The target is an aminopeptidase from Pseudomonadota.

Target sequence: MVRLADYPQLADLAWNRTDEFIPADEALQLYERNWRFIEPARLNERERNLIERLRAEFGNGDLNA

Starting antibody Fv, numbered sequentially along each chain: VH: EVKLEESGGGLVQPGGSMKLSCATSGFDFSNSVVDWVRQSPEKGLEWVAEIWSWDSFVATYYAESVKGRFTISRDDSKRRVYLQMNTLRAEDTGIYYCTGGNADEQQMLYWGQGTLVTVSA VL: DVVMTQTPLSLPVSLGNQASISCRSSQSSQNPLAQTHVHWYLQKPGQSPKLLIYKVSNRASGVPDRFSGSGSGTDFTLKISRVEAEDLGVYFCSQLSPDTTTFGSGTKLEIK

Backbone model:
Amino acid sequence: MVRLADYPQLADLAWNRTDEFIPADEALQLYERNWRFIEPARLNERERNLIERLRAEFGNGDLNA
Amino acid sequence: EVKLEESGGGLVQPGGSMKLSCATSGFDFSNSVVDWVRQSPEKGLEWVAEIWSWDSFVATYYAESVKGRFTISRDDSKRRVYLQMNTLRAEDTGIYYCTGGNADEQQMLYWGQGTLVTVSA
Amino acid sequence: DVVMTQTPLSLPVSLGNQASISCRSSQSSQNPLAQTHVHWYLQKPGQSPKLLIYKVSNRASGVPDRFSGSGSGTDFTLKISRVEAEDLGVYFCSQLSPDTTTFGSGTKLEIK
Repeated sequence: MVRLADYPQLADLAWNRTDEFIPADEALQLYERNWRFIEPARLNERERNLIERLRAEFGNGDLNA
Repeated sequence: EVKLEESGGGLVQPGGSMKLSCATSGFDFSNSVVDWVRQSPEKGLEWVAEIWSWDSFVATYYAESVKGRFTISRDDSKRRVYLQMNTLRAEDTGIYYCTGGNADEQQMLYWGQGTLVTVSA
Repeated sequence: DVVMTQTPLSLPVSLGNQASISCRSSQSSQNPLAQTHVHWYLQKPGQSPKLLIYKVSNRASGVPDRFSGSGSGTDFTLKISRVEAEDLGVYFCSQLSPDTTTFGSGTKLEIK
């Protein structure tokens, strides 16, 4: 489970959610489907590490639309 | 100074193939967004494809009208973005621009001069 | 499937007068990411498009303050408070969605 409030840009992607926590695979799906709205240079280290962990656990190592 | 320069356009028959190149300089190619946008009198500006680069990650996006026929790609050593166009149709005719810049800048901030693609029998 | 409906298609205006151009998006008004990623471009005769306004209301570097953008939901407006001869050309709006980018059909600004 991922706490949305801890990850500013993920929280923005989850604009239609009221959940405090979401499943980790759903967090990856939000990043992958909405990558065009992410500002990578403004990701803090915690959110960068989250994205890397999610990709390693659930993804193939690439971000695809 | 940021620069984008398109090349590779020309005349091609329907069903043919063509590869466009966009030479880039003056921005961080590893963290960049580059789009292809085409222009014709009938359709005006039409977005075609985009390649997002974030260090080791690459994401690509395509307009529905070109999916399965066009491929956007990049060569980091040459700092170039490419558009491979296959199964070309008359409606693909137009001026093709590459546009973009650093990933932390505004999208489509810098534009090339365009290269003409004509698909005609 | 996103459509940006731009009006008018042609806009004759006297120098010094105000000009106003509208874009309406078919994108759902409930997506705030798409709502904030609306941009405006000017293509002067014989040139490539150039960014004027990004994210609804922000002027790009070097753009005079007589250009302003506004809007929310599905309705967006570009205003030029005092049109100058250098402003003539075709104006395009655009909107970013998760999987596409869409341009409006263009508005040709003509000096009367």

All structures and binding effects described here are computed predictions, and none has been measured.

## Variant 1: heavy-chain V58T

Heavy-chain V58, in CDR-H2, only grazes target L63 and N64. With threonine in its place, the variant scores about level with the starting design, which remains the template. T58 forms a backbone-to-backbone hydrogen bond with target L63. That bond does not use the new hydroxyl, and the similar shapes of valine and threonine may explain why little else changes.

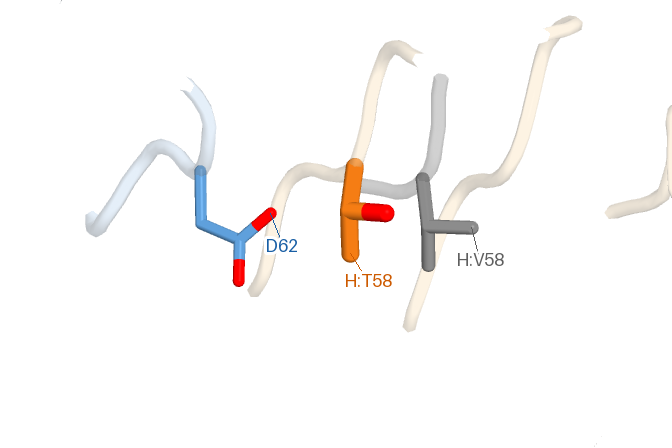
Heavy-chain V58T near target D62, with the old side chain in gray, the new one in orange and the target in blue. Each close-up shows one of several predicted models, with close polar atoms joined by dashes; some don't hold up in repeat predictions, and the text doesn't count them.

## Variant 2: light-chain N31K/L33I/S97G/D99G

In CDR-L1, N31 packs against target W15, and L33 against target D12, L13, W15 and F37. In CDR-L3, S97 makes a backbone hydrogen bond to target R36, which D99 just reaches. The variant scores below the template and is dropped. The model finds no reliable pose, so there are no new contacts to read. Two glycines could loosen CDR-L3 while the other edits disturb CDR-L1, but their effects cannot be separated.

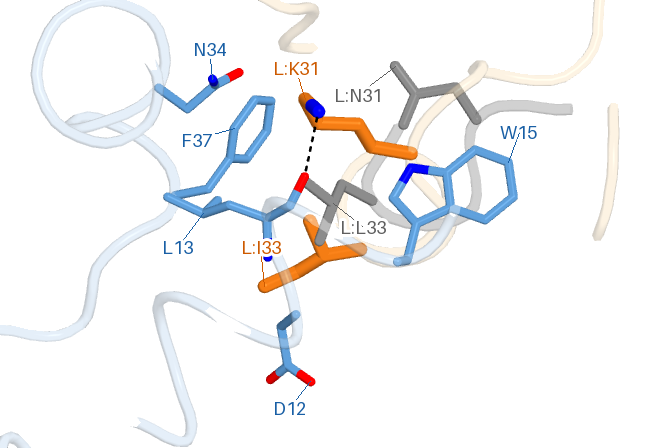
Light-chain L33I and N31K, with target D12, L13, W15, N34 and F37.

## Variant 3: light-chain A34V

Light-chain A34, in CDR-L1, makes slight contact with target F37. The valine variant is predicted to bind more tightly and becomes the template. V34 still only brushes target F37, and light-chain L33 loses its packing against target W15. A larger nonpolar side chain is plausible beside an aromatic ring, but the contacts do not account for the gain.

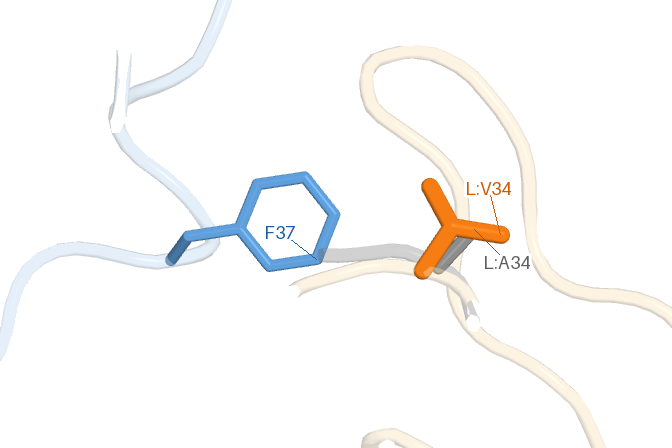
Light-chain A34V beside target F37.

## Variant 4: light-chain D99S

Light-chain D99 sits in CDR-L3 at the fringe of target R36. Serine leaves the predicted binding essentially unchanged, and the template is kept. S99 is just as marginal a contact. Elsewhere, heavy-chain W54 gains packing with target I51, heavy-chain A103 with target P40, and light-chain V34 with target F37. The aspartate forms no salt bridge with the arginine, which probably makes its charge dispensable.

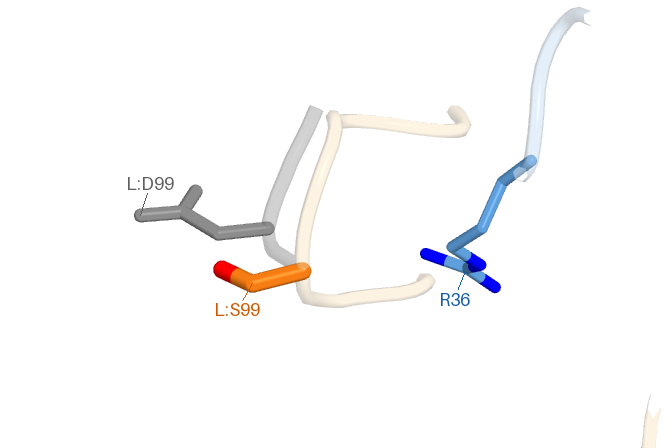
Light-chain D99S near target R36.

## Variant 5: heavy-chain D55Y/F57L with light-chain P32S/L96I

In CDR-H2, D55 forms a salt bridge with target R48, and F57 rests against target R55 and L63. Light-chain P32 packs against target W15, and light-chain L96 against target R36 and F37. This combination is predicted to bind more weakly, so the template stands.

Heavy-chain Y55 has no stable contact, while L57 keeps the phenylalanine's partners. Light-chain S32 only skims target W15, and I96 retains target F37 but loses R36. Giving up a charge pair and packing together could explain the decline, though no single edit can be blamed.

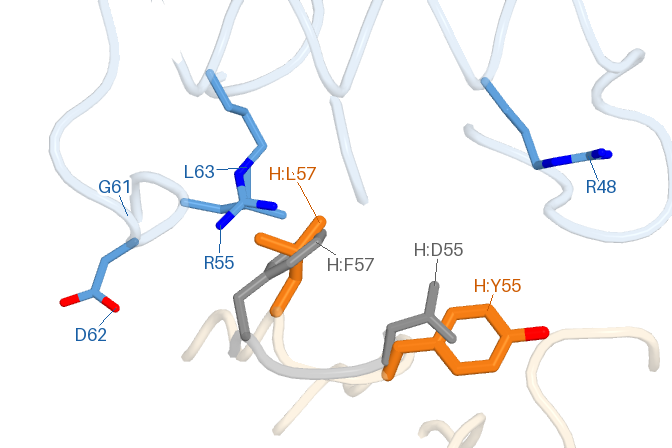
Heavy-chain F57L and D55Y, with target R48, R55, G61, D62 and L63.

## Variant 6: light-chain N31L

Light-chain N31 lies against target W15 in CDR-L1. The leucine variant scores much the same as the template and is not adopted. L31 packs instead against target L13, N34 and F37. Light-chain V34 gains packing with target F37, while light-chain Q30 loses target W15. The loop appears to trade one partly hydrophobic surface for another with no net benefit.

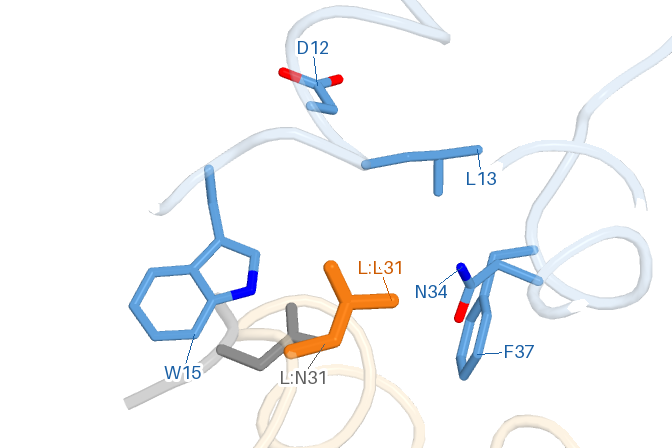
Light-chain N31L, with target D12, L13, W15, N34 and F37.

## Variant 7: heavy-chain S56E

Heavy-chain S56, in CDR-H2, lightly touches target R55. Glutamate makes no appreciable difference to predicted binding, and the template stays. E56 grazes target G61 without forming a salt bridge to the arginine, and light-chain V34 again packs against target F37. An acid near a base probably helps little unless the two actually pair.

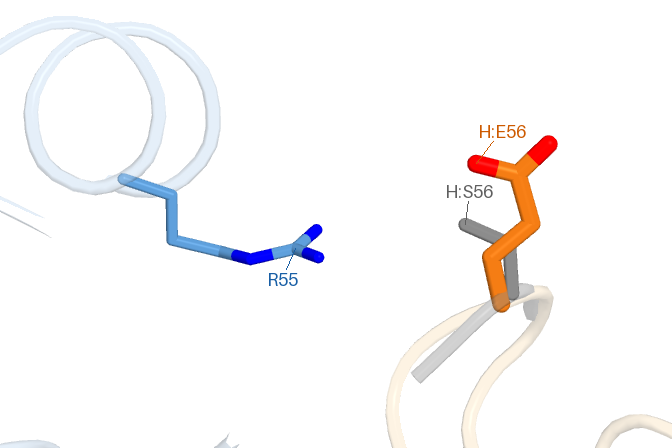
Heavy-chain S56E near target R55.

## Variant 8: heavy-chain D104S

Heavy-chain D104, in CDR-H3, packs against target A41. With serine here the design scores above the template, and the edit is carried forward alongside light-chain A34V. S104 has no persistent target contact, and heavy-chain E105 now lies near the like-charged target E39. These contacts do not explain the improvement. One possibility is that removing an acid eases repulsion near target E39, or avoids stripping water from an unpaired charge.

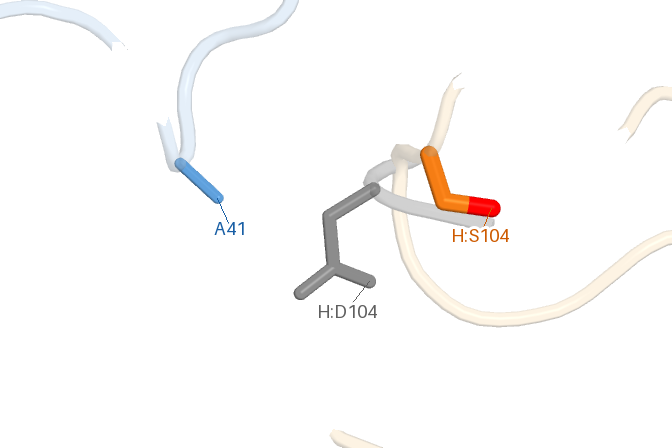
Heavy-chain D104S beside target A41.

## Variant 9: heavy-chain F57Y/A59Y with light-chain P32D/K55R

In the current template, heavy-chain F57 packs against target W35 and L63, and its CDR-H2 neighbor A59 brushes target A65. Light-chain P32 rests on target W15, and K55, in CDR-L2, sits near the like-charged target R42. The variant scores far below the template and is discarded.

Heavy-chain Y57 now packs against target R55, while Y59 packs against target W35 and N64 and hydrogen-bonds to target R55. Light-chain D32 and R55 hold no stable contacts. Heavy-chain T60 gains a backbone hydrogen bond to target N64, but heavy-chain W54 loses target R48, and heavy-chain D55 approaches the acidic target E52. Lost hydrophobic packing and new repulsion may outweigh the added bonds, although the edits are not isolated.

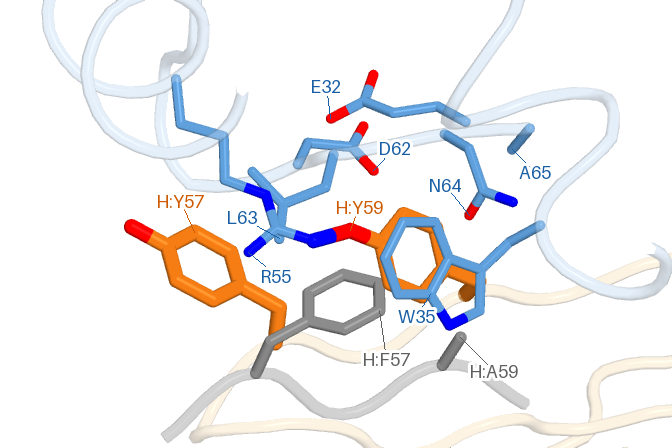
Heavy-chain F57Y and A59Y, with target E32, W35, R55, D62, L63, N64 and A65.

## Variant 10: light-chain S29L

Light-chain S29, in CDR-L1, has no lasting contact with the target. Predicted binding is weaker with leucine, and the edit is left behind. L29 does not engage the target either, and heavy-chain W52 loses its packing against target R36. The cause may be an indirect change in loop shape or pose, since nothing at the edited position explains it.

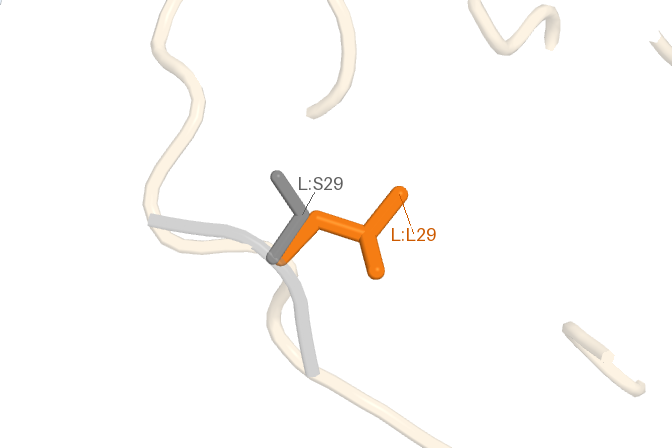
Light-chain S29L, with no target residue close enough to be drawn.

## Variant 11: heavy-chain W54G

Heavy-chain W54, in CDR-H2, spreads across target W35, P40, L43, R48 and I51. The glycine variant scores on a par with the template, which is retained. G54 makes no stable contact, but heavy-chain F57 picks up target I51, and heavy-chain E105 is no longer close to target E39. These adjustments may offset the missing ring. A side chain with extensive contacts can evidently be dispensable in the model.

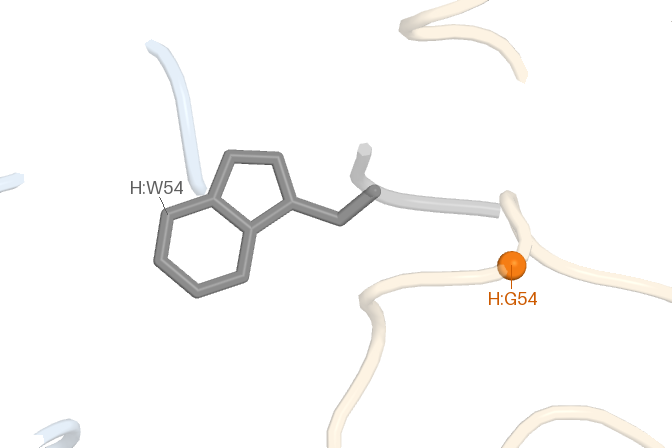
Heavy-chain W54G, with the old binder laid onto the new pose and no target residue close enough to be drawn.

## Variant 12: light-chain L33F

Light-chain L33, in CDR-L1, packs against target L13 and F37. Phenylalanine scores below the template and is not kept. F33 holds both partners and adds target D12. However, light-chain N31 loses its hydrogen bond to target W15, and light-chain L96 loses target F37. Heavy-chain W52 gives up packing with target R36 while gaining a hydrogen bond to the backbone of target W35. The rigid ring probably displaces neighboring contacts that leucine accommodates.

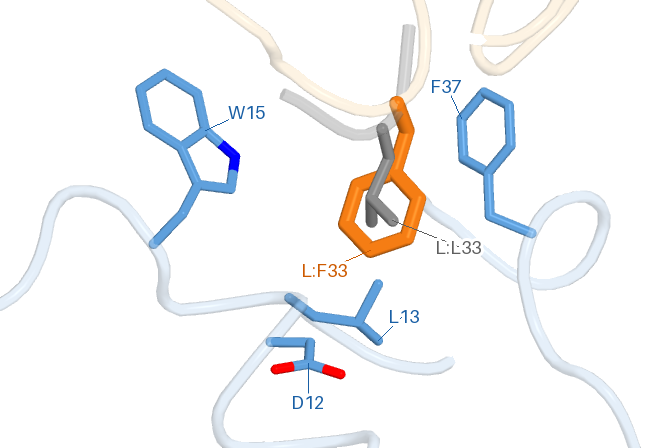
Light-chain L33F, with target D12, L13, W15 and F37.

## Variant 13: heavy-chain W52M/S56L/V58Y/Q106K

In CDR-H2, W52 packs against target W35, R36 and P40, and S56 grazes target R55. Neither V58 nor the CDR-H3 residue Q106 has a stable contact in this template. Together, the edits are predicted to tighten binding, and the variant becomes the template.

The pose shifts. Heavy-chain M52 keeps only target R36, while L56 packs against target W35, I38 and P40 and makes a backbone hydrogen bond to W35. Y58 stays out of contact. K106 hydrogen-bonds to the backbone of target R36 and I38 and packs along target R36, F37 and E39.

Heavy-chain W54 loses target W35, P40 and R48, but heavy-chain D55 gains P40. Heavy-chain S104 now packs against target E39 and hydrogen-bonds to the backbone of target A41. Leucine plausibly covers nonpolar surface vacated by the tryptophans, while lysine's long chain and amine suit exposed carbonyls near an acid. The credit belongs to the set, since none of these edits is tested alone.

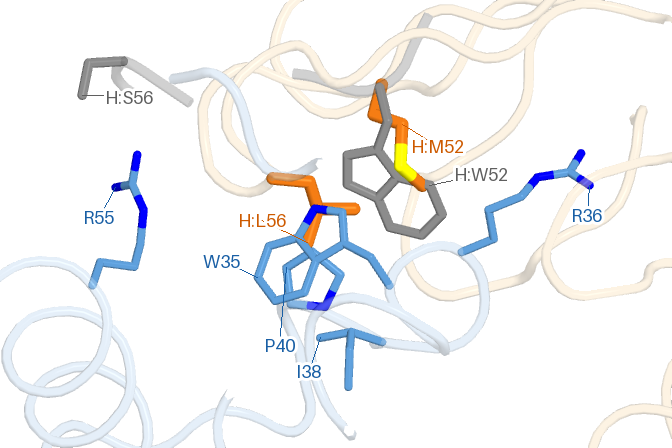
Heavy-chain W52M and S56L, with target W35, R36, I38, P40 and R55.

## Variant 14: heavy-chain F57W

Heavy-chain F57, in CDR-H2, now lies against target W35, R55 and L63. Tryptophan is predicted to bind about equally well, so phenylalanine stays. W57 keeps target W35 and R55 and exchanges L63 for I51 and E52. The larger ring seems to redistribute the packing without improving it.

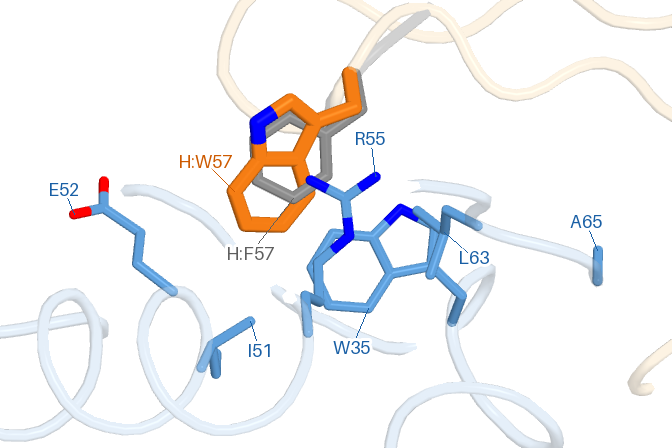
Heavy-chain F57W, with target W35, I51, E52, R55, L63 and A65.

## Variant 15: heavy-chain D35Q

Heavy-chain D35, in CDR-H1, is only marginally in contact with target R36. The glutamine variant scores roughly even with the template and is not taken forward. Q35 has no stable target contact. The lost charge probably matters little because heavy-chain E50 supplies the salt bridge to that arginine.

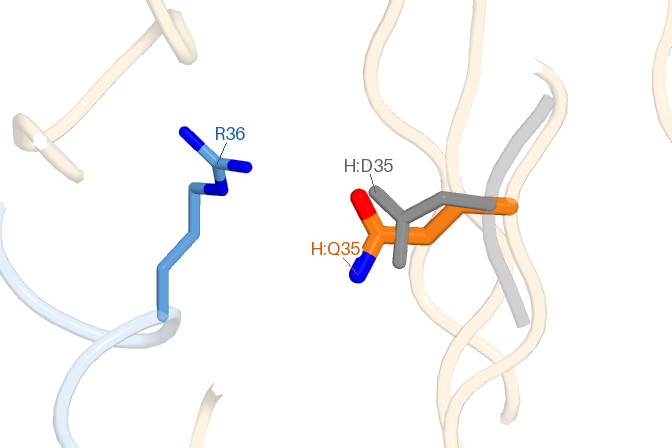
Heavy-chain D35Q near target R36.

## The resulting design

The best design is variant 13, which carries light-chain A34V and heavy-chain W52M/S56L/V58Y/D104S/Q106K. It scores far above the starting design, and its predicted interface is moderately confident.

Final sequence: VH: EVKLEESGGGLVQPGGSMKLSCATSGFDFSNSVVDWVRQSPEKGLEWVAEIMSWDLFYATYYAESVKGRFTISRDDSKRRVYLQMNTLRAEDTGIYYCTGGNASEKQMLYWGQGTLVTVSA VL: DVVMTQTPLSLPVSLGNQASISCRSSQSSQNPLVQTHVHWYLQKPGQSPKLLIYKVSNRASGVPDRFSGSGSGTDFTLKISRVEAEDLGVYFCSQLSPDTTTFGSGTKLEIK

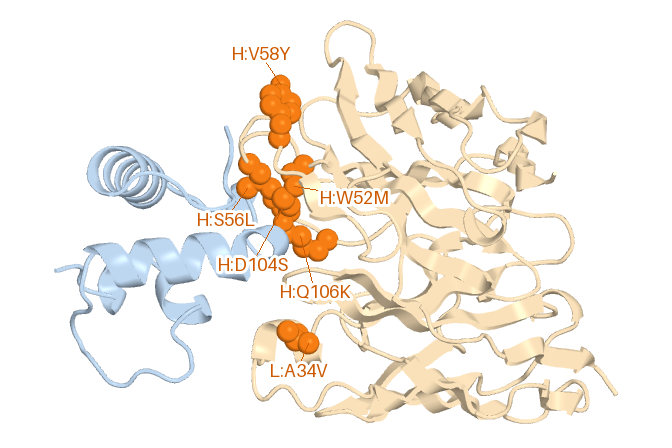
The whole final complex, with the target in pale blue, the binder in pale orange and the side chains that differ from the start as orange spheres.

## What the predictions favor

The modelled interface centers on target W35 through A41. Target R36 takes an acid at heavy-chain E50, packing from heavy-chain M52 and Y61 and light-chain L96, and hydrogen bonds from light-chain S97, T100 and T101. Target F37 is surrounded by light-chain L33, V34, H37, L96 and P98, where moderately sized, mostly nonpolar side chains are favored. Light-chain Q30, N31 and P32 cover target W15.

On the heavy chain, the predictions favor an aliphatic L56 against target W35, I38 and P40, and a long, basic K106 reaching the target backbone, though both are supported only as part of a set. Position 57 accepts phenylalanine or tryptophan, and position 104 prefers serine to aspartate. Light-chain K55 provides a salt bridge to target E39.

The predictions argue against phenylalanine at light-chain 33 and leucine at light-chain 29. Polar replacements for light-chain P32 and paired glycines in CDR-L3 also warrant caution, although they appear only in combinations. Extra bulk or an acid merely placed near an arginine brings no reliable gain, so the favored side chains are those that fit without disturbing the contacts around target R36 and F37.